# Minibinder variants against 7,8-dihydroneopterin aldolase

The target is 7,8-dihydroneopterin aldolase from Rhodospirillales.

Target sequence: MTGHGIRQVFLRDMVLMASIGVYAHERTARQRIRINVDLSVADDNAGVGHDDLSRVVDYAKLADQVRALCGAEHVRLVETLAERIAEAALADIRVIAARITVEKLDIFPDAVSAGVTVERRRC

Starting binder, the first template: GEAEFRRAKKETLALMKKEGVNLESPPQIKRWFGRKLALIESPGGQRLLIDVYHSVFFEENARQQ

Co-folded model of the target and the binder:
């Protein structure tokens, strides 16, 4: 069991408009993408203290980071965006693993989505 | 080719209009193309229809942005 002393912090099914992809039509129009972030965070025995926000990874700040990365200049690969989100999450030393899923929701009319999941760990 | 794509797009748009698809509605466009794509057996036909979908869907999406 890897969860003893571990807290999971996440963003679920966050939908954003992004300039992303290698297709010609993707360079001239933004498209819907869906982001899922799952973080494994070290959880010390003191827990949340006296209901202290400083003792947890703040998912509101994480959401802001995701919005900023998705709204930046054009990105060709969904892998690149996923890796950037993972890198941003891992900048908090308390985060020991990040799993990021980036999906294009409209790229194929006969699929719910196409995308990638990237998992990165603190060494 | 380019001529084949333009003819396919023109014919597809005409058919969508005849069938009452709201061409200003991305969900209706996507749903219509998904249904039609499921009926095509040849890989070449599938690729052509996907190319038409990209043109129709993303041109309308860009206009609305």
């Amino acid at each position: 069991m890897t969860g003893h002393g571990i807290r999971q912090v996440f963003l679920r099914d966050m939908v954003l408009m992004a300039s992303i992809g290698v297709y010609a039509h993707e360079r001239t129009a933004r498209q819907r993408i869906r982001i899922n972030v799952d973080l494994s965070v070290a959880d010390d025995n003191a827990g949340v203290g006296h209901d202290d926000l400083s003792r947890v990874v703040d998912y509101a700040k994480l959401a802001d980071q995701v919005r900023a990365l998705c709204g930046a200049e054009h990105v060709r690969l969904v892998e690149t965006l996923a890796e950037r989100i993972a890198e941003a999450a891992l900048a908090d030393i308390r985060v020991i693993a990040a799993r990021i899923t980036v999906e294009k929701l409209d790229i194929f009319p006969d699929a719910v989505s196409a995308g990638v999941t990237v998992e990165r760990r603190r060494c | 080719g380019e001529a084949e794509f333009r003819r396919a797009k023109k014919e597809t748009l005409a058919l969508m209009k005849k069938e009452g698809v709201n061409l200003e509605s991305p969900p209706q466009i996507k749903r219509w193309f998904g249904r039609k794509l499921a009926l095509i057996e040849s890989p070449g036909g599938q690729r052509l229809l996907i190319d038409v979908y990209h043109s129709v869907f993303f041109e309308e999406n860009a206009r609305q942005q």

Every structure and binding verdict here is a prediction from a computed model, not a measurement.

## The binder's second and third helices

Would you keep a variant with binder edits Lys30 to Arg and Phe33 to His? Both original residues rest against the target's Pro109. Lys30 also forms a salt bridge with target Asp106 and a hydrogen bond to the Leu105 backbone, close to the like-charged Arg32.

Drop it; predicted binding suffers badly, and no reliable pose emerges. Arginine may fit the lysine's niche poorly, or histidine may be too polar for the proline, but the effects cannot be separated.

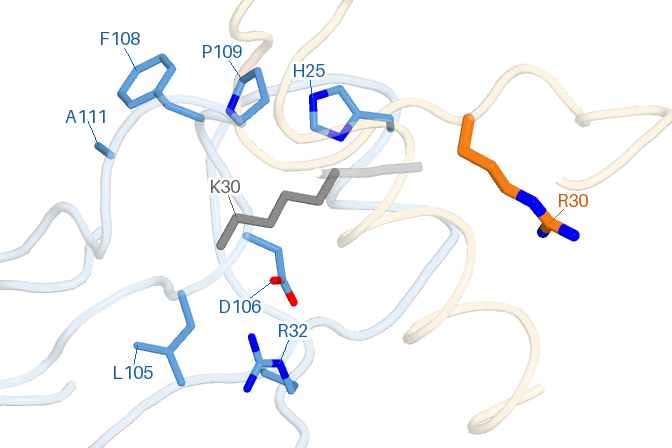
Lys30 to Arg is overlaid on the template's pose, with the old side chain gray, the new one orange and target residues, including Arg32, Asp106 and Pro109, blue. In every panel, a dashed line is a polar contact in that particular model; the text follows the consensus of the predictions, so the two can differ.

Would a variant with Phe33 to Tyr and Phe58 to Asp bind less well than the template? Phe33 lies against the target's Pro109, and Phe58 against its His25 and Gln31.

Yes, it is predicted to bind less well. Tyr33 only grazes Pro109, and Asp58 hardly reaches His25. The binder shifts, losing the Lys30 salt bridge and the hydrogen bond from its Gln65 to the target's Arg30 backbone. Poorer packing at either position could be responsible.

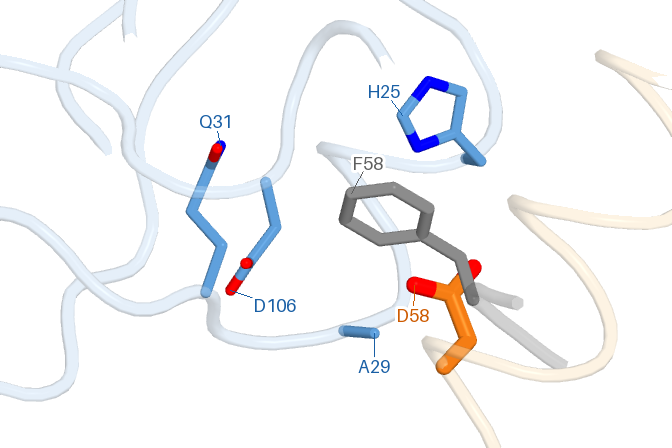
Phe58 to Asp is shown with target His25, Ala29, Gln31 and Asp106.

Which direction does binding move with Phe57 to Leu, which replaces a ring lying against the target's Asp106?

Downward, in the model. Leu57 still touches Asp106, as the binder's Tyr53 now does. But binder Lys30 loses its salt bridge and gains hydrogen bonds to the target backbone at Ala111 and Val112. The ring may help hold Asp106 where the lysine can pair with it.

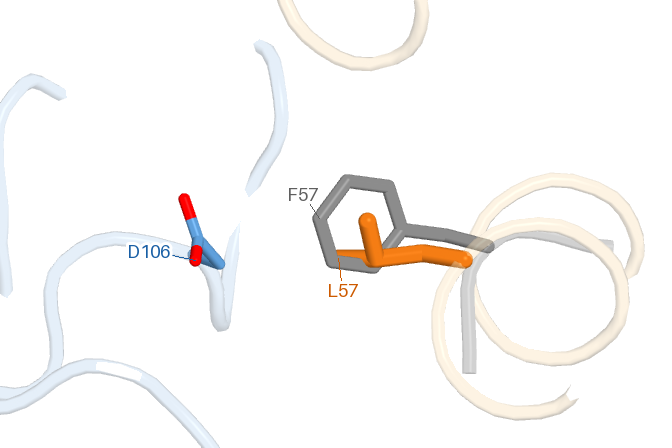
Phe57 to Leu is shown beside target Asp106.

Do Gly34 to Ala and Pro43 to Ala together strengthen or weaken the complex? Gly34, in the second helix, skims the target's Pro109 and Asp110, while Pro43, in the third, makes no lasting target contact.

They do neither; predicted binding stays about level, and the template is unchanged. Ala34 settles against Pro109, but binder Leu37 loses its contact there, and Ala43 does not engage the target. A gain and a loss may be cancelling.

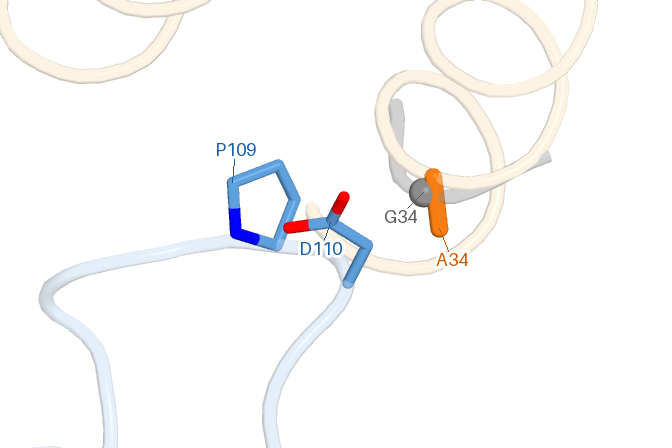
Gly34 to Ala is shown with target Pro109 and Asp110.

Judge the variant with Leu37 to Phe and Ala62 to Val: does binding drop? Leu37 sits against the target's Pro109 and Asp110, and Ala62 brushes its Thr28 and Ala29.

Yes, predicted binding drops steeply, with no dependable placement of the binder. Both edits add bulk, and valine suits helices less than alanine does, so crowding or helix strain is plausible. Neither edit can be singled out.

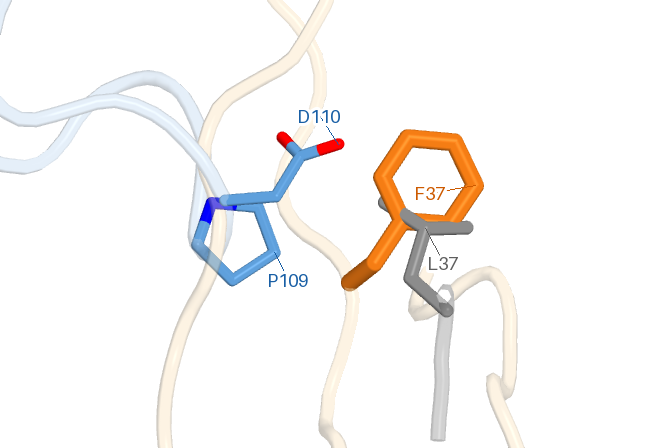
Leu37 to Phe is overlaid on the template's pose near target Pro109 and Asp110.

## The first helix, away from the contact surface

Would you keep or drop Thr12 to Val, at a binder position with no persistent target contact?

Drop it; computed binding is far worse, and the pose becomes uncertain. The contacts do not explain this. Valine is similar in size but lacks threonine's hydroxyl, which might matter to the binder's own fold.

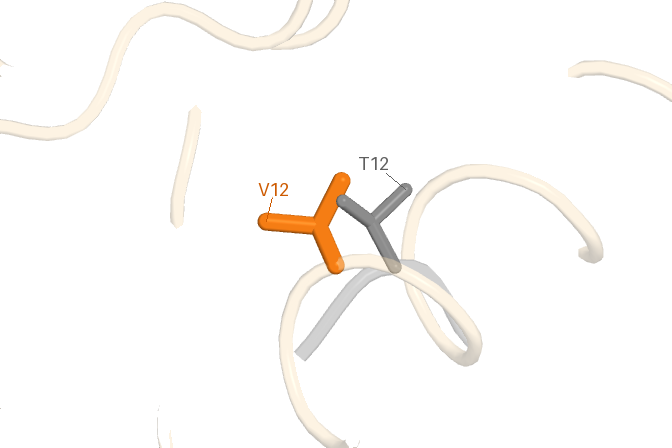
Thr12 to Val is overlaid on the template's pose, with no target residue near enough to draw.

## Around the target's Asp106 loop and Gln31

Would Phe57 to Ile, replacing the ring against the target's Asp106, leave the variant binding less well than the template?

Yes, far less well by prediction, and the model cannot place it reliably. Isoleucine lacks the flat aromatic face and branches close to the backbone, which may make it a more awkward fit in this helix than leucine.

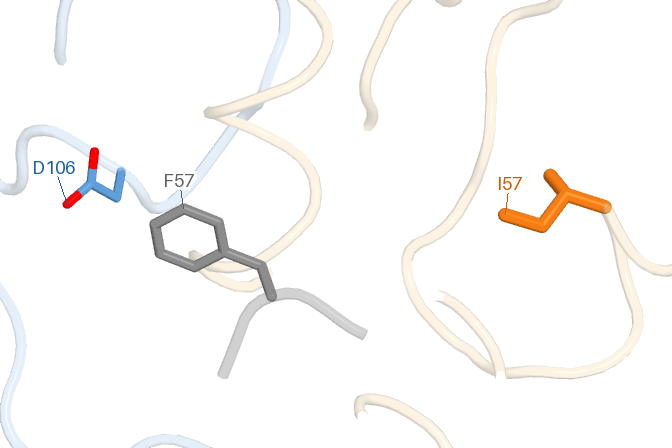
Phe57 to Ile is overlaid on the template's pose beside target Asp106.

Which way does binding move with Gly34 to Ala alone? The glycine makes only glancing contact with the target's Pro109 and Asp110.

Upward, by prediction, and this variant becomes the template. The added methyl group meets Pro109, probably filling a small gap, and alanine may also steady the helix. The earlier level result suggests that Pro43 to Ala offsets this benefit.

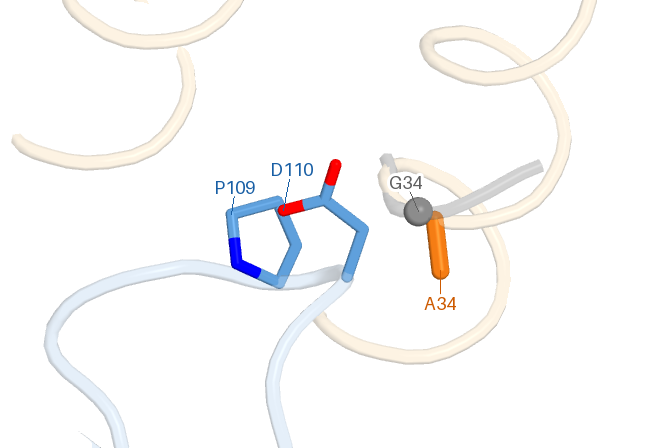
Gly34 to Ala is shown next to target Pro109 and Asp110.

Does Phe58 to Tyr strengthen or weaken the complex? In the new template, this third-helix ring touches the target's His25, Gln31 and Asp106.

It weakens the modelled complex. Tyr58 keeps the His25 and Gln31 contacts and adds a hydrogen bond to Gln31, but no longer rests on Asp106. That bond apparently fails to repay the cost of accommodating a hydroxyl.

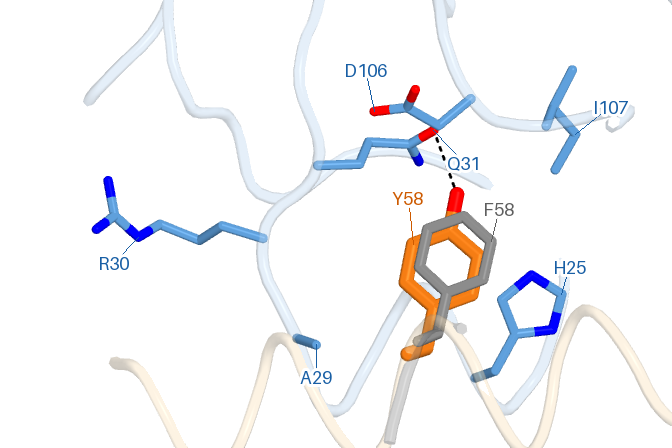
Phe58 to Tyr is shown among target residues including His25, Gln31 and Asp106.

Judge Phe58 to Ala, which removes the same ring from the target's His25, Gln31 and Asp106: does binding drop?

Yes, predicted binding falls sharply. Ala58 reaches only His25, and a new hydrogen bond from binder Lys30 to the target's Ala111 backbone does not compensate. A methyl group is probably too small to span this patch.

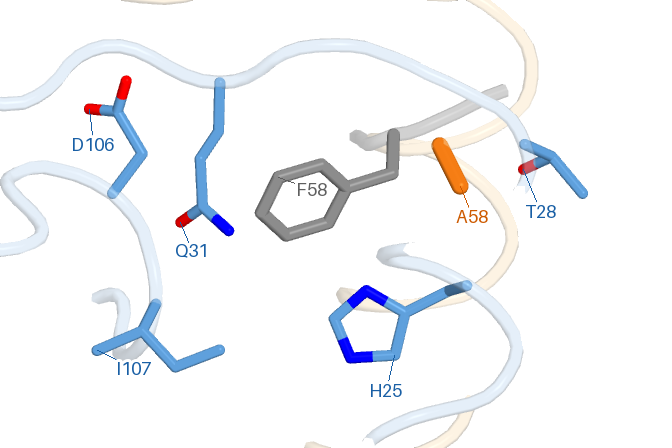
Phe58 to Ala is shown with target residues including His25, Gln31 and Asp106.

Would you keep Phe33 to Glu, which exchanges the ring on the target's Pro109 for an acidic side chain?

Drop it; expected binding suffers greatly, and no convincing pose is found. Aromatic rings pack well against proline, whereas glutamate probably gives up that fit and brings a charge to a nonpolar contact.

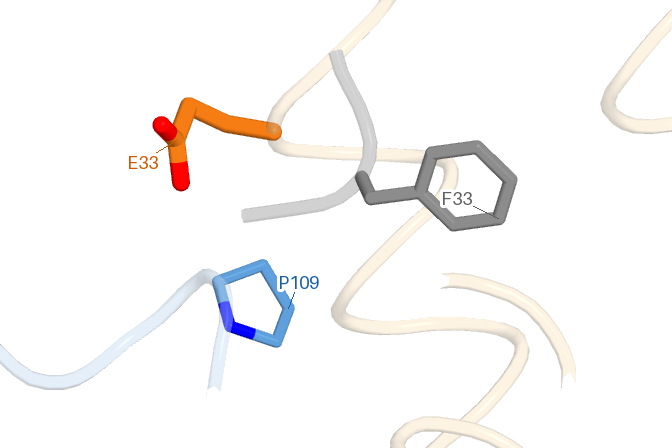
Phe33 to Glu is overlaid on the template's pose beside target Pro109.

Would the Phe57 to Arg variant bind less well than the template, whose phenylalanine leans on the target's Asp106?

Yes, much less well in the model. Arg57 touches Asp106 and forms a salt bridge with it, but binder Lys30 loses its own bridge and bonds to the target backbone at Ala111 and Val112. Binder Ala34 also leaves target Pro109. The new charge pair seems to displace a better arrangement.

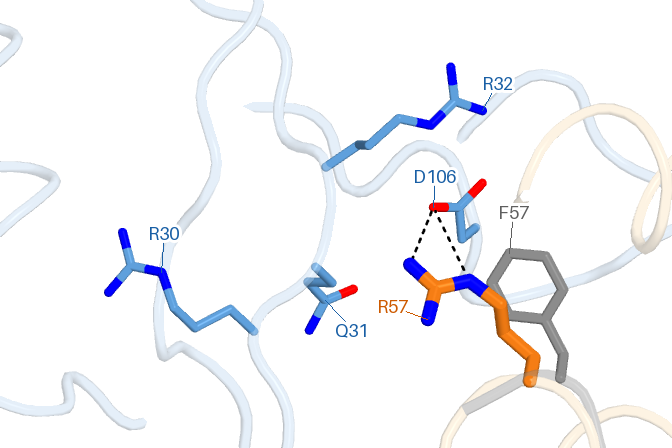
Phe57 to Arg is shown with target Arg30, Gln31, Arg32 and Asp106.

Which direction does binding take with Phe57 to Met, a flexible, uncharged substitute for the ring on the target's Asp106?

Far downward, as computed. Met57 keeps that contact and binder Pro27 meets target Arg32. Yet Lys30 again trades its salt bridge for the same backbone bonds, and Ala34 parts from target Pro109. Since leucine, arginine and methionine all cost the bridge, the missing ring is the likely common cause.

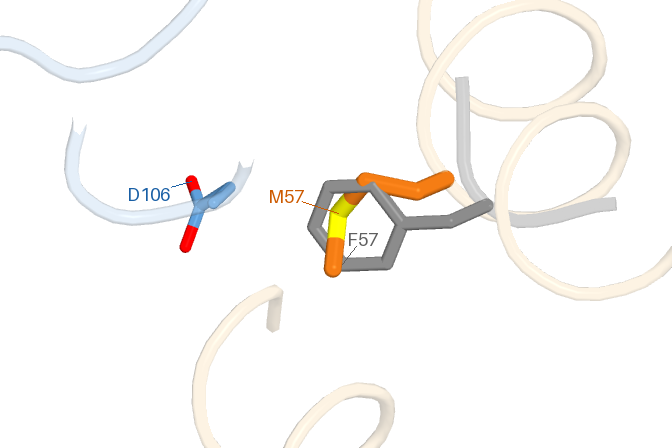
Phe57 to Met is shown next to target Asp106.

Do Lys30 to Ile and Tyr53 to Glu strengthen or weaken the complex? Lys30 pairs with the target's Asp106, bonds to its Leu105 backbone and touches its Pro109. Tyr53 bonds to the target's Asp106 backbone and lies against its Phe108 and Pro109.

They greatly weaken the predicted complex, leaving no trustworthy pose. Isoleucine cannot make lysine's polar bonds, and glutamate puts a negative charge near Asp106 in place of a ring. Either or both could explain the loss.

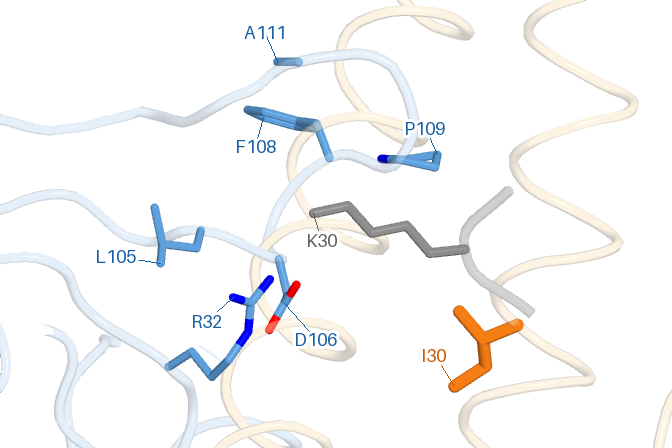
Lys30 to Ile is overlaid on the template's pose near target residues including Leu105, Asp106 and Pro109.

## The target's stretch from Tyr23 to Gln31

Judge His54 to Arg: does binding drop? This third-helix histidine touches the target's His25 and hydrogen-bonds to its Ile107 backbone.

No, predicted binding climbs, and Arg54 joins Ala34 in the template. It keeps the backbone bond while lying against target Tyr23, His25 and Ile107, and binder Ile50 gains contact with target Phe108. Arginine's length probably lets it cover more surface while still donating the hydrogen bond.

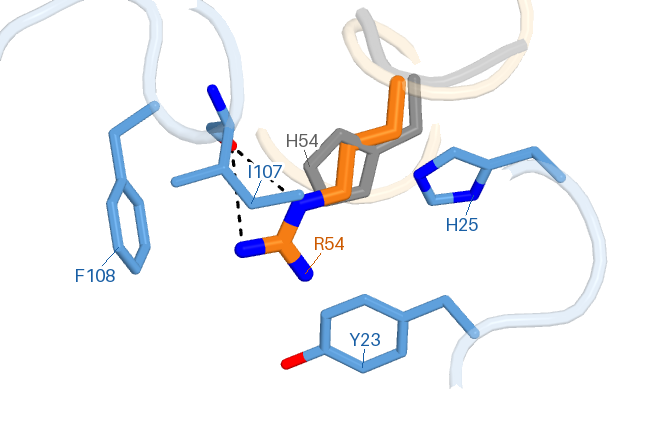
His54 to Arg is shown with target Tyr23, His25, Ile107 and Phe108.

Would you keep Ile50 to Leu with Asn61 to Leu, both in the third helix? Ile50 touches the target's Phe108, and Asn61 hydrogen-bonds to its Arg30 backbone.

Keep them; modelled binding improves. Leu50 meets target Pro109, and Leu61 lies on target Ala29 and Gln31. The binder's Ala62 and Gln65 also pack against Ala29, and its Phe58 reaches target Glu26. In exchange, binder Ala34 loses packing with target Asp110, and Arg54 with target His25 and Ile107. Broader nonpolar contact may outweigh the lost hydrogen bond, though neither leucine can be credited alone.

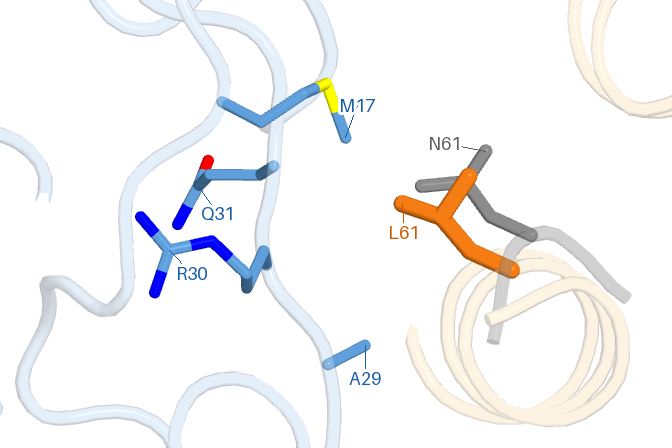
Asn61 to Leu is shown with target Met17, Ala29, Arg30 and Gln31.

## The whole interface

The best design combines Gly34 to Ala, Ile50 to Leu, His54 to Arg and Asn61 to Leu. It is predicted to bind far better than the starting binder, with a confidently modelled interface.

Its sequence: GEAEFRRAKKETLALMKKEGVNLESPPQIKRWFARKLALIESPGGQRLLLDVYRSVFFEELARQQ

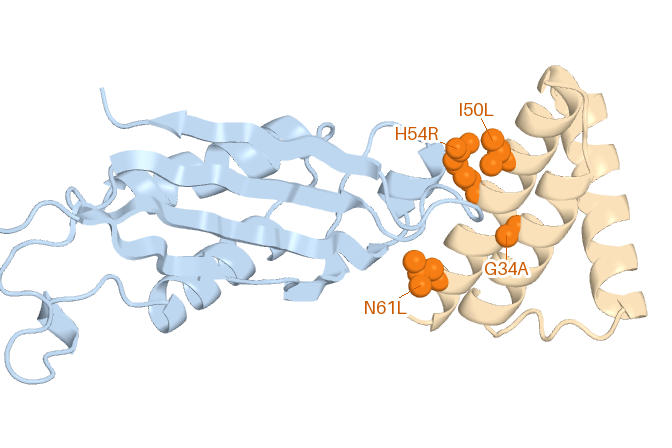
The final complex is shown with the target pale blue, the binder pale orange and side chains that differ from the start as orange spheres.

What does this target want from a binder? The predictions favor nonpolar packing around its Pro109 and Asp110, supplied by the binder's Phe33, Ala34, Leu37, Leu50 and Tyr53. At the target's Asp106, they favor a salt bridge from Lys30, a backbone hydrogen bond from Tyr53 and the ring of Phe57, which outperforms every replacement tried.

Across the target's Tyr23 to Gln31 stretch, they favor a long hydrogen-bond donor at binder position 54, phenylalanine at 58 and leucine at 61, the last tested only alongside Leu50. The binder's Glu59 and Gln65 add hydrogen bonds to the target's His25 and Arg30 backbone, respectively.

The predictions argue against charged replacements for the interface rings, and against trading Phe57 or Phe58 for an extra polar bond. They also favor leaving binder Thr12 in place, even though it makes no steady contact with the target.